A tryptophan in a surface loop marked the binding site on the target, a SnoaL-like domain-containing protein from Lactobacillaceae. Around it lay polar loops, strands bearing methionines, and several basic side chains. The binder was a nanobody, mutated in successive rounds, with each mutant compared against the best design so far, the incumbent. All structures and outcomes here were computed, and none was tested by experiment.

Target sequence: MSNGTDMALISELVARERLFRARHNPEIRDCYYADATVATSWQQGPLSTFIGAESKEVDPRFVIVGSVSTPVVHLNGDKAYVELPTTTHMRMMVNGTLAELESYRRLIYRVERRDTKWKISRLTSINESDNLRPVIVGQDLHVIPQDFNGLRSSYQFLAYVRQAAGGQISQDLLGTDRPEEVERLYKETNAWLRAGV

Starting nanobody: QVQLVETGGGLVQPGGSLKLSCAASGSSISGYIVGWYRQAPGKQRELVATMGSDGVTYSEDSVKGRFTISRDNAKNTVYLQMNSLKPEDTAVYYCNANQGDEFLPDYWGQGTQVTVSS

Folding the sequences together gives this model.
């Protein structure tokens, strides 16, 4: 197959994974190798920590919408990594006001062709920035500045809203506010890409 | 919104068995991915086992064949049956429930101590 065909298949694979994830479609398992690993904002480890939840009925006021930009594919033989810019919009109540969280991230997929098909072997997310705004322009959205102490600037609003909902989020996740860690990921990913084909 | 409480830990001799329970309250976790993690002194928290809402399970190699995760959705409860316990299984065991979405919260219990010692 030509490199152009492989790049198209790889680009479609990562887009399909994002769609299946948003809908909790069980076919998402077919996008991954069984030994795949993940390192995202809420799950780190084997694939089974990341896949298997049931779709939820969604209150229209609290919808989650995701979008992806054009992927950048780095192909080498039977290996590739993909940089996929993503944005997620999530609505929730914050201190009595309907707010929207916008989260900007860059997803790094490792993909492999171990037989005839391309599948994902690793997914890593890099937090870039986020914001929190009232859904209705001009409504007051009140937050307590001290609640942001110790939160990472690349995902501070995600961390704020998750903690307010009774959840937890690590303060050691990858983010562009710690560029040395991001550089290490790219060095490791490029070394993986070059190692044997 | 969801609270998880682990019970069933304790002191047990090598080769013994324990069954951990994780009772959820506040909301149903039947649609969640559920799991057990453990943290030994001076070590990072590590995955032990997971179960999806579809019944698909995963267990780490170190406990495969000895530990079994299960759930009872009617009781909103997750279990970990631990058999053939070894001293290296000594840790605080934590229950986790996540919604399979990067932006929805996951939930953790406070943990229950398991000590395997003669």
């Amino acid at each position: 197959m030509s490199n152009g065909t492989d790049m198209a298949l790889i680009s479609e694979l990562v887009a399909r994974e994002r769609l299946f994830r948003a809908r909790h479609n069980p076919e998402i398992r077919d996008c991954y190798y069984a030994d795949a690993t993940v390192a995202t904002s809420w799950q780190q480890g084997p694939l089974s920590t990341f896949i298997g939840a049931e779709s939820k009925e969604v209150d229209p006021r609290f919808v989650i919408v995701g979008s992806v930009s054009t992927p950048v594919v780095h192909l080498n033989g039977d290996k590739a990594y993909v940089e996929l810019p993503t944005t997620t919009h999530m609505r929730m109540m914050v201190n009595g006001t309907l707010a929207e969280l916008e989260s900007y991230r860059r997803l790094i997929y490792r993909v492999e062709r171990r037989d005839t098909k391309w599948k994902i072997s690793r997914l890593t997310s890099i937090n870039e920035s986020d914001n929190l705004r009232p859904v209705i322009v001009g409504q007051d959205l009140h937050v307590i500045p001290q609640d942001f102490n110790g939160l990472r600037s690349s995902y501070q609003f995600l961390a704020y809203v998750r903690q307010a909902a009774g959840g937890q989020i690590s303060q050691d996740l990858l983010g562009t506010d710690r560029p040395e860690e991001v550089e290490r990921l790219y060095k490791e990913t490029n070394a993986w890409l070059r190692a044997g084909v | 919104q969801v609270q998880l409480v682990e019970t069933g830990g304790g002191l047990v001799q090598p080769g013994g068995s324990l069954k951990l329970s994780c009772a959820a309250s506040g909301s149903s976790i039947s649609g969640y991915i559920v799991g057990w993690y453990r943290q030994a002194p001076g070590k990072q928290r590590e995955l032990v086992a997971t179960m999806g809402s579809d019944g698909v399970t995963y267990s780490e190699d170190s406990v495969k064949g000895r530990f079994t995760i299960s759930r009872d959705n009617a009781k909103n409860t997750v279990y970990l049956q631990m058999n053939s316990l070894k001293p290296e299984d000594t840790a605080v065991y934590y229950c986790n429930a996540n919604q399979g979405d990067e932006f929805l919260p996951d939930y953790w219990g406070q943990g229950t101590q398991v000590t395997v010692s003669s």

Residues are numbered sequentially along each chain, without an antibody numbering scheme. In the starting model, the nanobody's CDR1 and CDR2 loops lay along the target's Pro46 to Glu54 stretch, with CDR2 also reaching Arg29. CDR3 extended toward Trp42, Met90 and Arg105. Every mutation below belongs to the binder.

## Mutant 1: CDR2 position 58

The mutation p.Tyr58Lys removed an aromatic ring that rested against target Pro46 and Ser48. The mutant came out behind in the prediction, and the starting design remained the incumbent. Lysine kept the contact with Ser48 but lost Pro46, probably because a flexible, charged chain covers a proline ring less well than a flat aromatic face does.

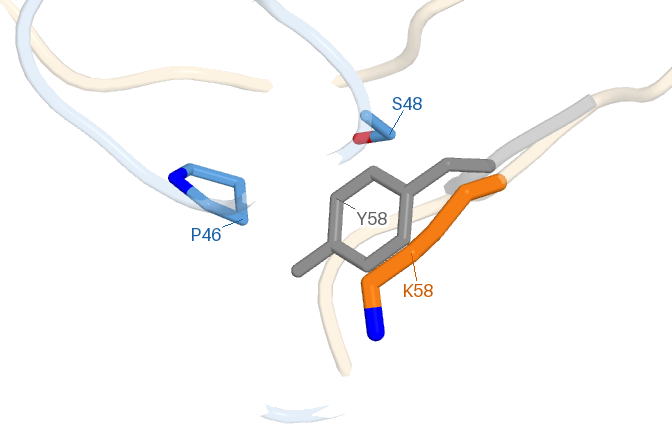
The p.Tyr58Lys mutation beside target Pro46 and Ser48, with the old side chain in gray, the new one in orange and target residues in blue. In every panel, a dashed line is a polar contact in that particular model; some don't hold up in repeat predictions, and the text doesn't count them.

## Mutant 2: CDR3 position 96

Asn96 had no steady contact with the target, and p.Asn96Gln lengthened it by a methylene group. The calculation favored this mutant, which became the incumbent. Gln96 only grazed target Gln43, while binder Phe103 gained target Ile64 and lost Ser103 and Arg105. These contacts did not readily explain the gain, which may have been indirect.

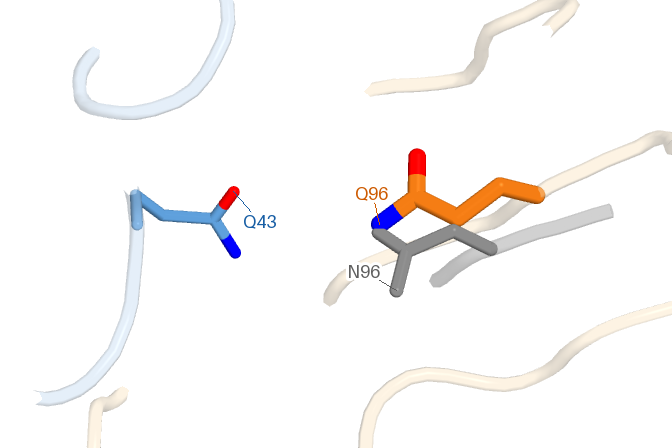
The p.Asn96Gln mutation, shown with target Gln43.

## Mutant 3: CDR2 position 56

With p.Val56Ile, a larger branched side chain replaced the valine lying against target Arg29. The ranking was essentially unchanged, so valine was retained. Isoleucine made the same contact, suggesting that there was room for an extra carbon but little to gain from it.

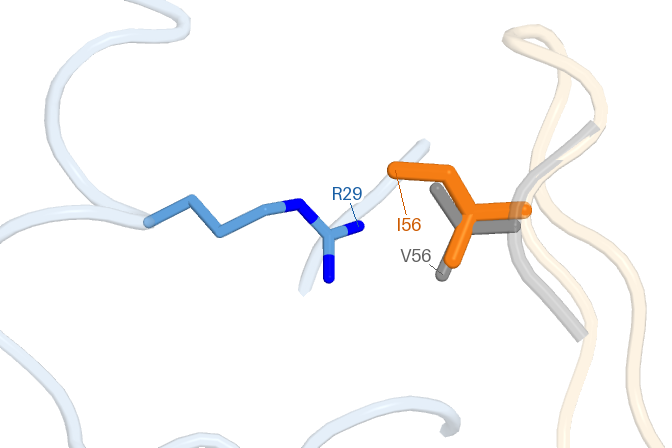
The p.Val56Ile mutation, shown with target Arg29.

## Mutant 4: CDR3 position 99

In the incumbent, Gln99 merely brushed target Ala53; p.Gln99Glu gave it a negative charge with little change in shape. Predicted affinity was higher, and the mutation was carried forward. Glu99 lay against target Lys56, forming a salt bridge and a backbone hydrogen bond with it. Charge complementarity was the likely benefit, and it apparently outweighed the loss of the binder's hydrogen bonds to target Glu54.

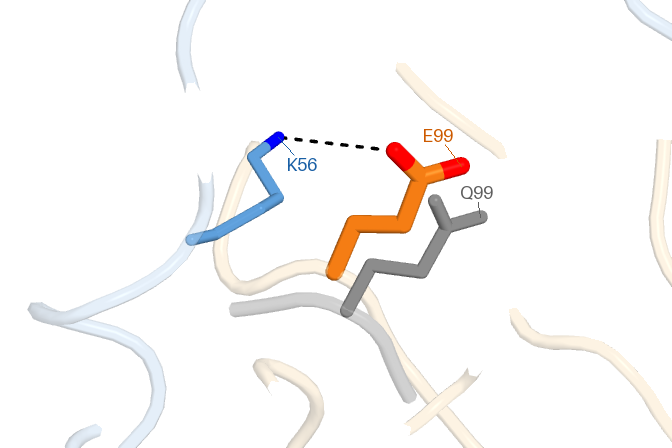
The p.Gln99Glu mutation, shown with target Lys56.

## Mutant 5: CDR2 position 52

Binder Gly52 made only glancing contact with the target's own Gly52, and p.Gly52Ser added a side chain at this spot. The mutant ranked lower and was set aside. Serine pressed against the target glycine, but binder Val56 left Arg29, and binder Asn98 lost its contacts with Trp42 and the Thr49 backbone. Even a small side chain may have been enough to wedge the surfaces apart.

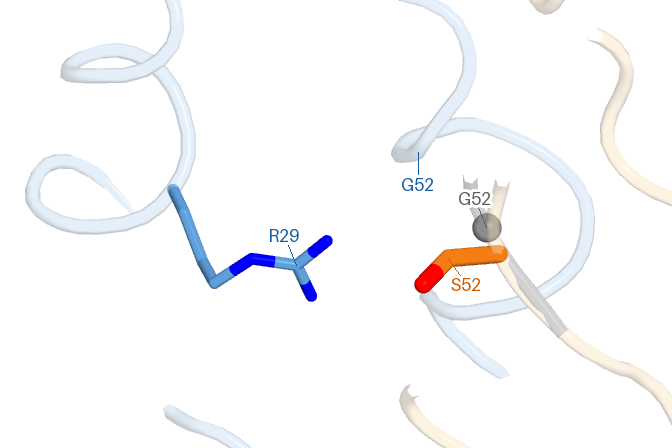
The p.Gly52Ser mutation, shown with target Arg29 and Gly52.

## Mutant 6: CDR2 position 50

The mutation p.Thr50Asn put an amide in place of a hydroxyl that hydrogen-bonded to target Ser48. It was disfavored by the calculation, and threonine stayed. Asparagine bonded to both the side chain and the backbone of Ser48, yet binder Ser53 lost its bond to Ser55, and binder Asn98 separated from Trp42. The richer local bonding seemed to come at the expense of the surrounding fit.

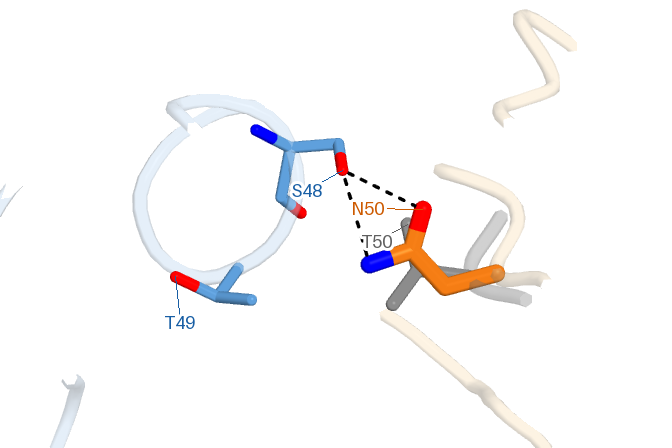
The p.Thr50Asn mutation, shown with target Ser48 and Thr49.

## Mutant 7: positions 53 and 103

This mutant combined p.Ser53Asp in CDR2 with p.Phe103Leu in CDR3. Ser53 had hydrogen-bonded to target Gly52 and Ser55, while Phe103 had lain among target Ile64, Thr88, Met90, Leu101 and Leu158. The pair came out ahead in the prediction, and both entered the incumbent.

Asp53 preserved the backbone-to-backbone bond with Gly52 and the bond to Ser55. Leu103 settled against Met90 and Met92, whose flexible, nonpolar side chains may suit an aliphatic partner. Elsewhere, binder Asp54 came close to the like-charged target Glu54, and binder Thr50 lost its bond to Ser48. Neither mutation was tested alone, so the credit could not be divided.

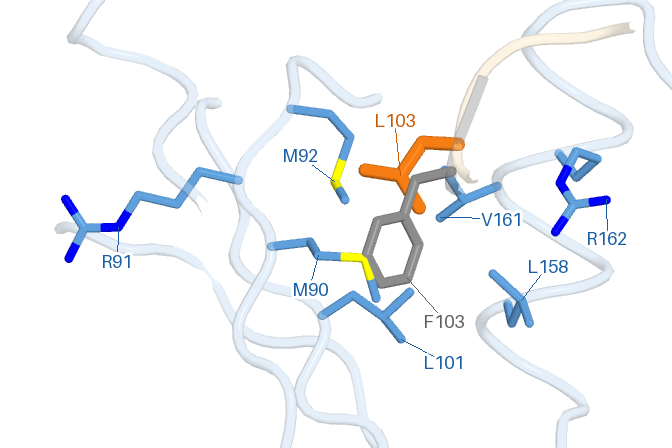
The p.Phe103Leu mutation amid target residues including Met90, Met92, Leu101 and Leu158.

## Mutant 8: CDR1 position 32

Tyr32 leaned against target Lys56, and p.Tyr32Asp exchanged its ring for a carboxylate. The prediction placed the mutant about level with the incumbent, which was kept. Asp32 formed a salt bridge with Lys56. Because binder Glu99 already paired with that lysine, another acid may have done no more than compensate for the lost aromatic contact.

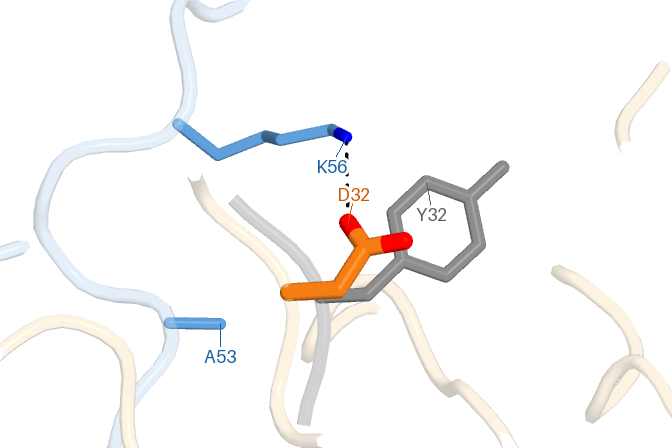
The p.Tyr32Asp mutation, shown with target Ala53 and Lys56.

## Mutant 9: positions 32 and 52

Here p.Tyr32Asp accompanied p.Gly52Ser, altering the tyrosine against target Lys56 and the glycine that skimmed target Gly52. Predicted affinity was lower, and neither was adopted. The binder shifted on the target: Asp32 paired with Lys56 while Glu99 lost that salt bridge, and Ser52 met the target glycine while Val56 again left Arg29. Given the earlier single mutants, the serine was the more likely cause.

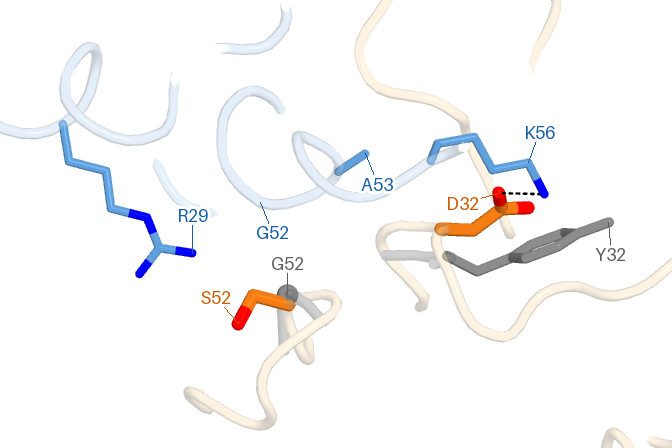
The p.Tyr32Asp and p.Gly52Ser mutations, shown with target Arg29, Gly52, Ala53 and Lys56.

## Mutant 10: CDR2 position 50

The p.Thr50Asn mutation was next made in the current incumbent, where Thr50 only lightly touched target Ser48 and Thr49. This mutant ranked far lower and was dropped. Asparagine again bonded to Ser48, but the binder moved, with Glu102 losing target Met90 and Leu103 losing Met92. In both backgrounds, accommodating the amide appeared to disturb contacts elsewhere.

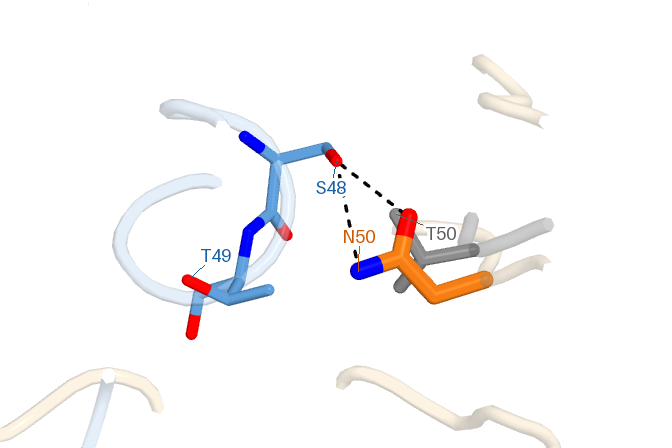
The p.Thr50Asn mutation, shown with target Ser48 and Thr49.

## Mutant 11: CDR1 position 33

Ile33 covered target Ile51, Gly52 and Ala53, and p.Ile33Val shortened it by a carbon. The calculation strongly disfavored the change, so isoleucine remained. Valine reached Gly52 and Ala53 but not Ile51. Binder Glu99 also lost its salt bridge, and binder Glu102 lost Trp42 and Met90. The full length of isoleucine probably helped to seat the binder against this loop.

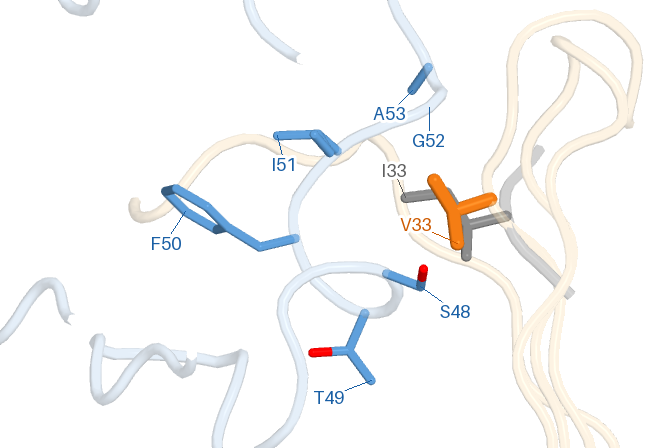
The p.Ile33Val mutation beside the target segment from Ser48 to Ala53.

## Mutant 12: CDR2 position 52

The p.Gly52Ser mutation was introduced alone into the current incumbent, at the glycine that just met target Gly52. The mutant came out far behind in the prediction and was discarded. Serine again contacted the target glycine, the binder shifted, and its Glu102 lost Trp42. Binder Val56 parted from Arg29, as in every mutant carrying this serine, which supported the inference that space here was tight.

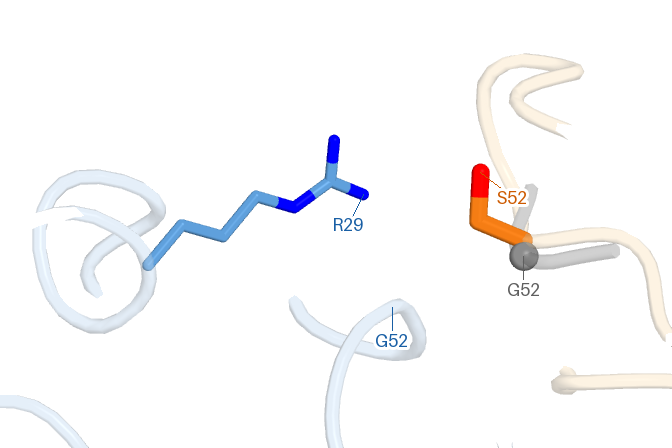
The p.Gly52Ser mutation, shown with target Arg29 and Gly52.

## Mutant 13: positions 32 and 101

In this mutant, p.Tyr32Asp replaced the ring against target Lys56, and p.Asp101Asn neutralized a CDR3 residue in faint contact with target Trp42. Predicted affinity was about the same, and the incumbent stood. Asp32 took over the salt bridge to Lys56 from Glu99, while Asn101 only brushed Trp42 and Ile64. Trading one acidic partner for another, alongside a peripheral change, plausibly left the balance intact.

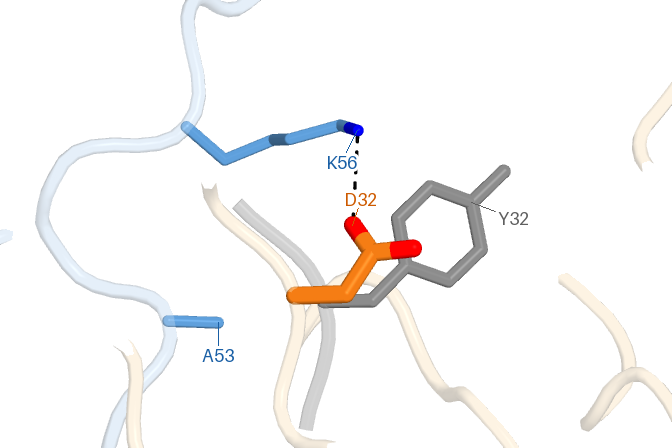
The p.Tyr32Asp mutation, shown with target Ala53 and Lys56.

## Mutant 14: CDR1 position 31

The mutation p.Gly31Met placed a long side chain where glycine had skirted target Ala53, Ser55 and Lys56. Predicted affinity was much lower, and glycine was kept. Methionine lay against Lys56, but binder Tyr32 lost that contact and binder Glu102 lost Trp42. The added bulk may have displaced its neighbor, or the loop may have needed the backbone freedom of glycine.

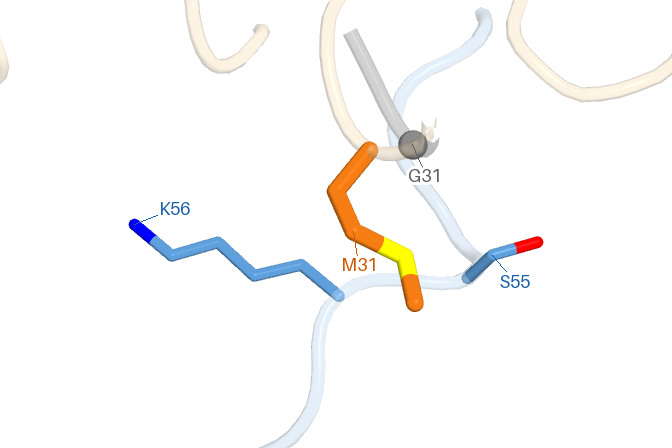
The p.Gly31Met mutation, shown with target Ser55 and Lys56.

## Mutant 15: CDR3 position 102

Glu102 lay against target Trp42 and Met90, formed a salt bridge with Arg105 and made a backbone hydrogen bond to Arg162; p.Glu102Val made it short and nonpolar. The mutant ranked far below the incumbent and was not retained. In a shifted pose, valine touched Thr40, Phe50 and Arg105, and binder Glu99 lost its salt bridge as well. The pocket probably needed both the reach and the charge of glutamate.

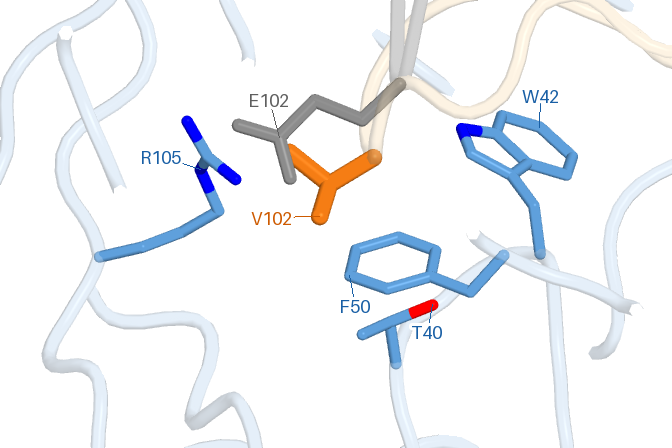
The p.Glu102Val mutation with target Thr40, Trp42, Phe50 and Arg105, the old binder being superimposed on the new pose.

## Mutant 16: positions 100 and 106

The mutations p.Gly100Ser and p.Asp106Glu were made together in CDR3. Gly100 had grazed target Trp42 and Ala53, and Asp106 had hydrogen-bonded to Gln43. The calculation disfavored the pair, leaving the incumbent in place. Ser100 made a backbone hydrogen bond to target Arg21, and Glu106 kept Gln43 while adding Trp42. However, the binder lost the Glu99 salt bridge and the contacts of Glu102 with Met90 and Leu103 with Met92. The loop may have been repositioned, though neither mutation could be singled out.

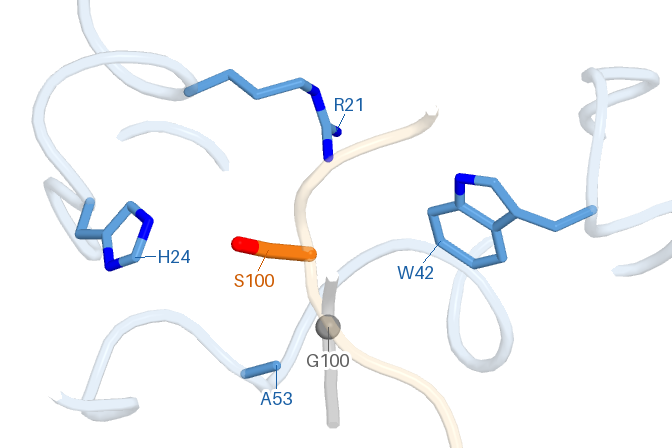
The p.Gly100Ser mutation, shown with target Arg21, His24, Trp42 and Ala53.

## The final design and the target's preferences

The best design overall was mutant 7, carrying p.Ser53Asp, p.Asn96Gln, p.Gln99Glu and p.Phe103Leu. It ranked far higher than the starting nanobody, and its interface was predicted with confidence.

Final nanobody: QVQLVETGGGLVQPGGSLKLSCAASGSSISGYIVGWYRQAPGKQRELVATMGDDGVTYSEDSVKGRFTISRDNAKNTVYLQMNSLKPEDTAVYYCQANEGDELLPDYWGQGTQVTVSS

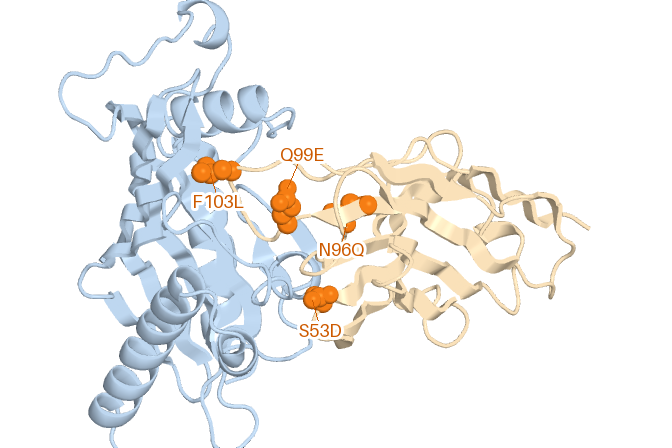
The final complex, with the target in pale blue, the binder in pale orange and the side chains that differ from the start as orange spheres.

The predictions favored acidic binder residues facing the target's basic ones: Glu102 at Arg105 beside Trp42, and Glu99 at Lys56. Asp54 paired with Arg29 but was never varied. They also favored well-fitted nonpolar contacts, with Ile33 over target Ile51 to Ala53, Tyr58 against Pro46, and valine or isoleucine at position 56 against Arg29. Leu103 on the target's methionines and Asp53 beside Ser55 were favored as a pair, and Gln96 for reasons that remained unclear. Position 32 accepted tyrosine or aspartate.

The calculations argued against adding side chains at binder Gly31 and Gly52, shortening Ile33, replacing Thr50 with asparagine, or giving up the ring at 58 or the glutamate at 102. A new local contact often coincided with losses elsewhere, so the designs favored were those that kept the binder seated along the target's Pro46 to Lys56 stretch while CDR3 held its place by Trp42, Met90 and Arg105.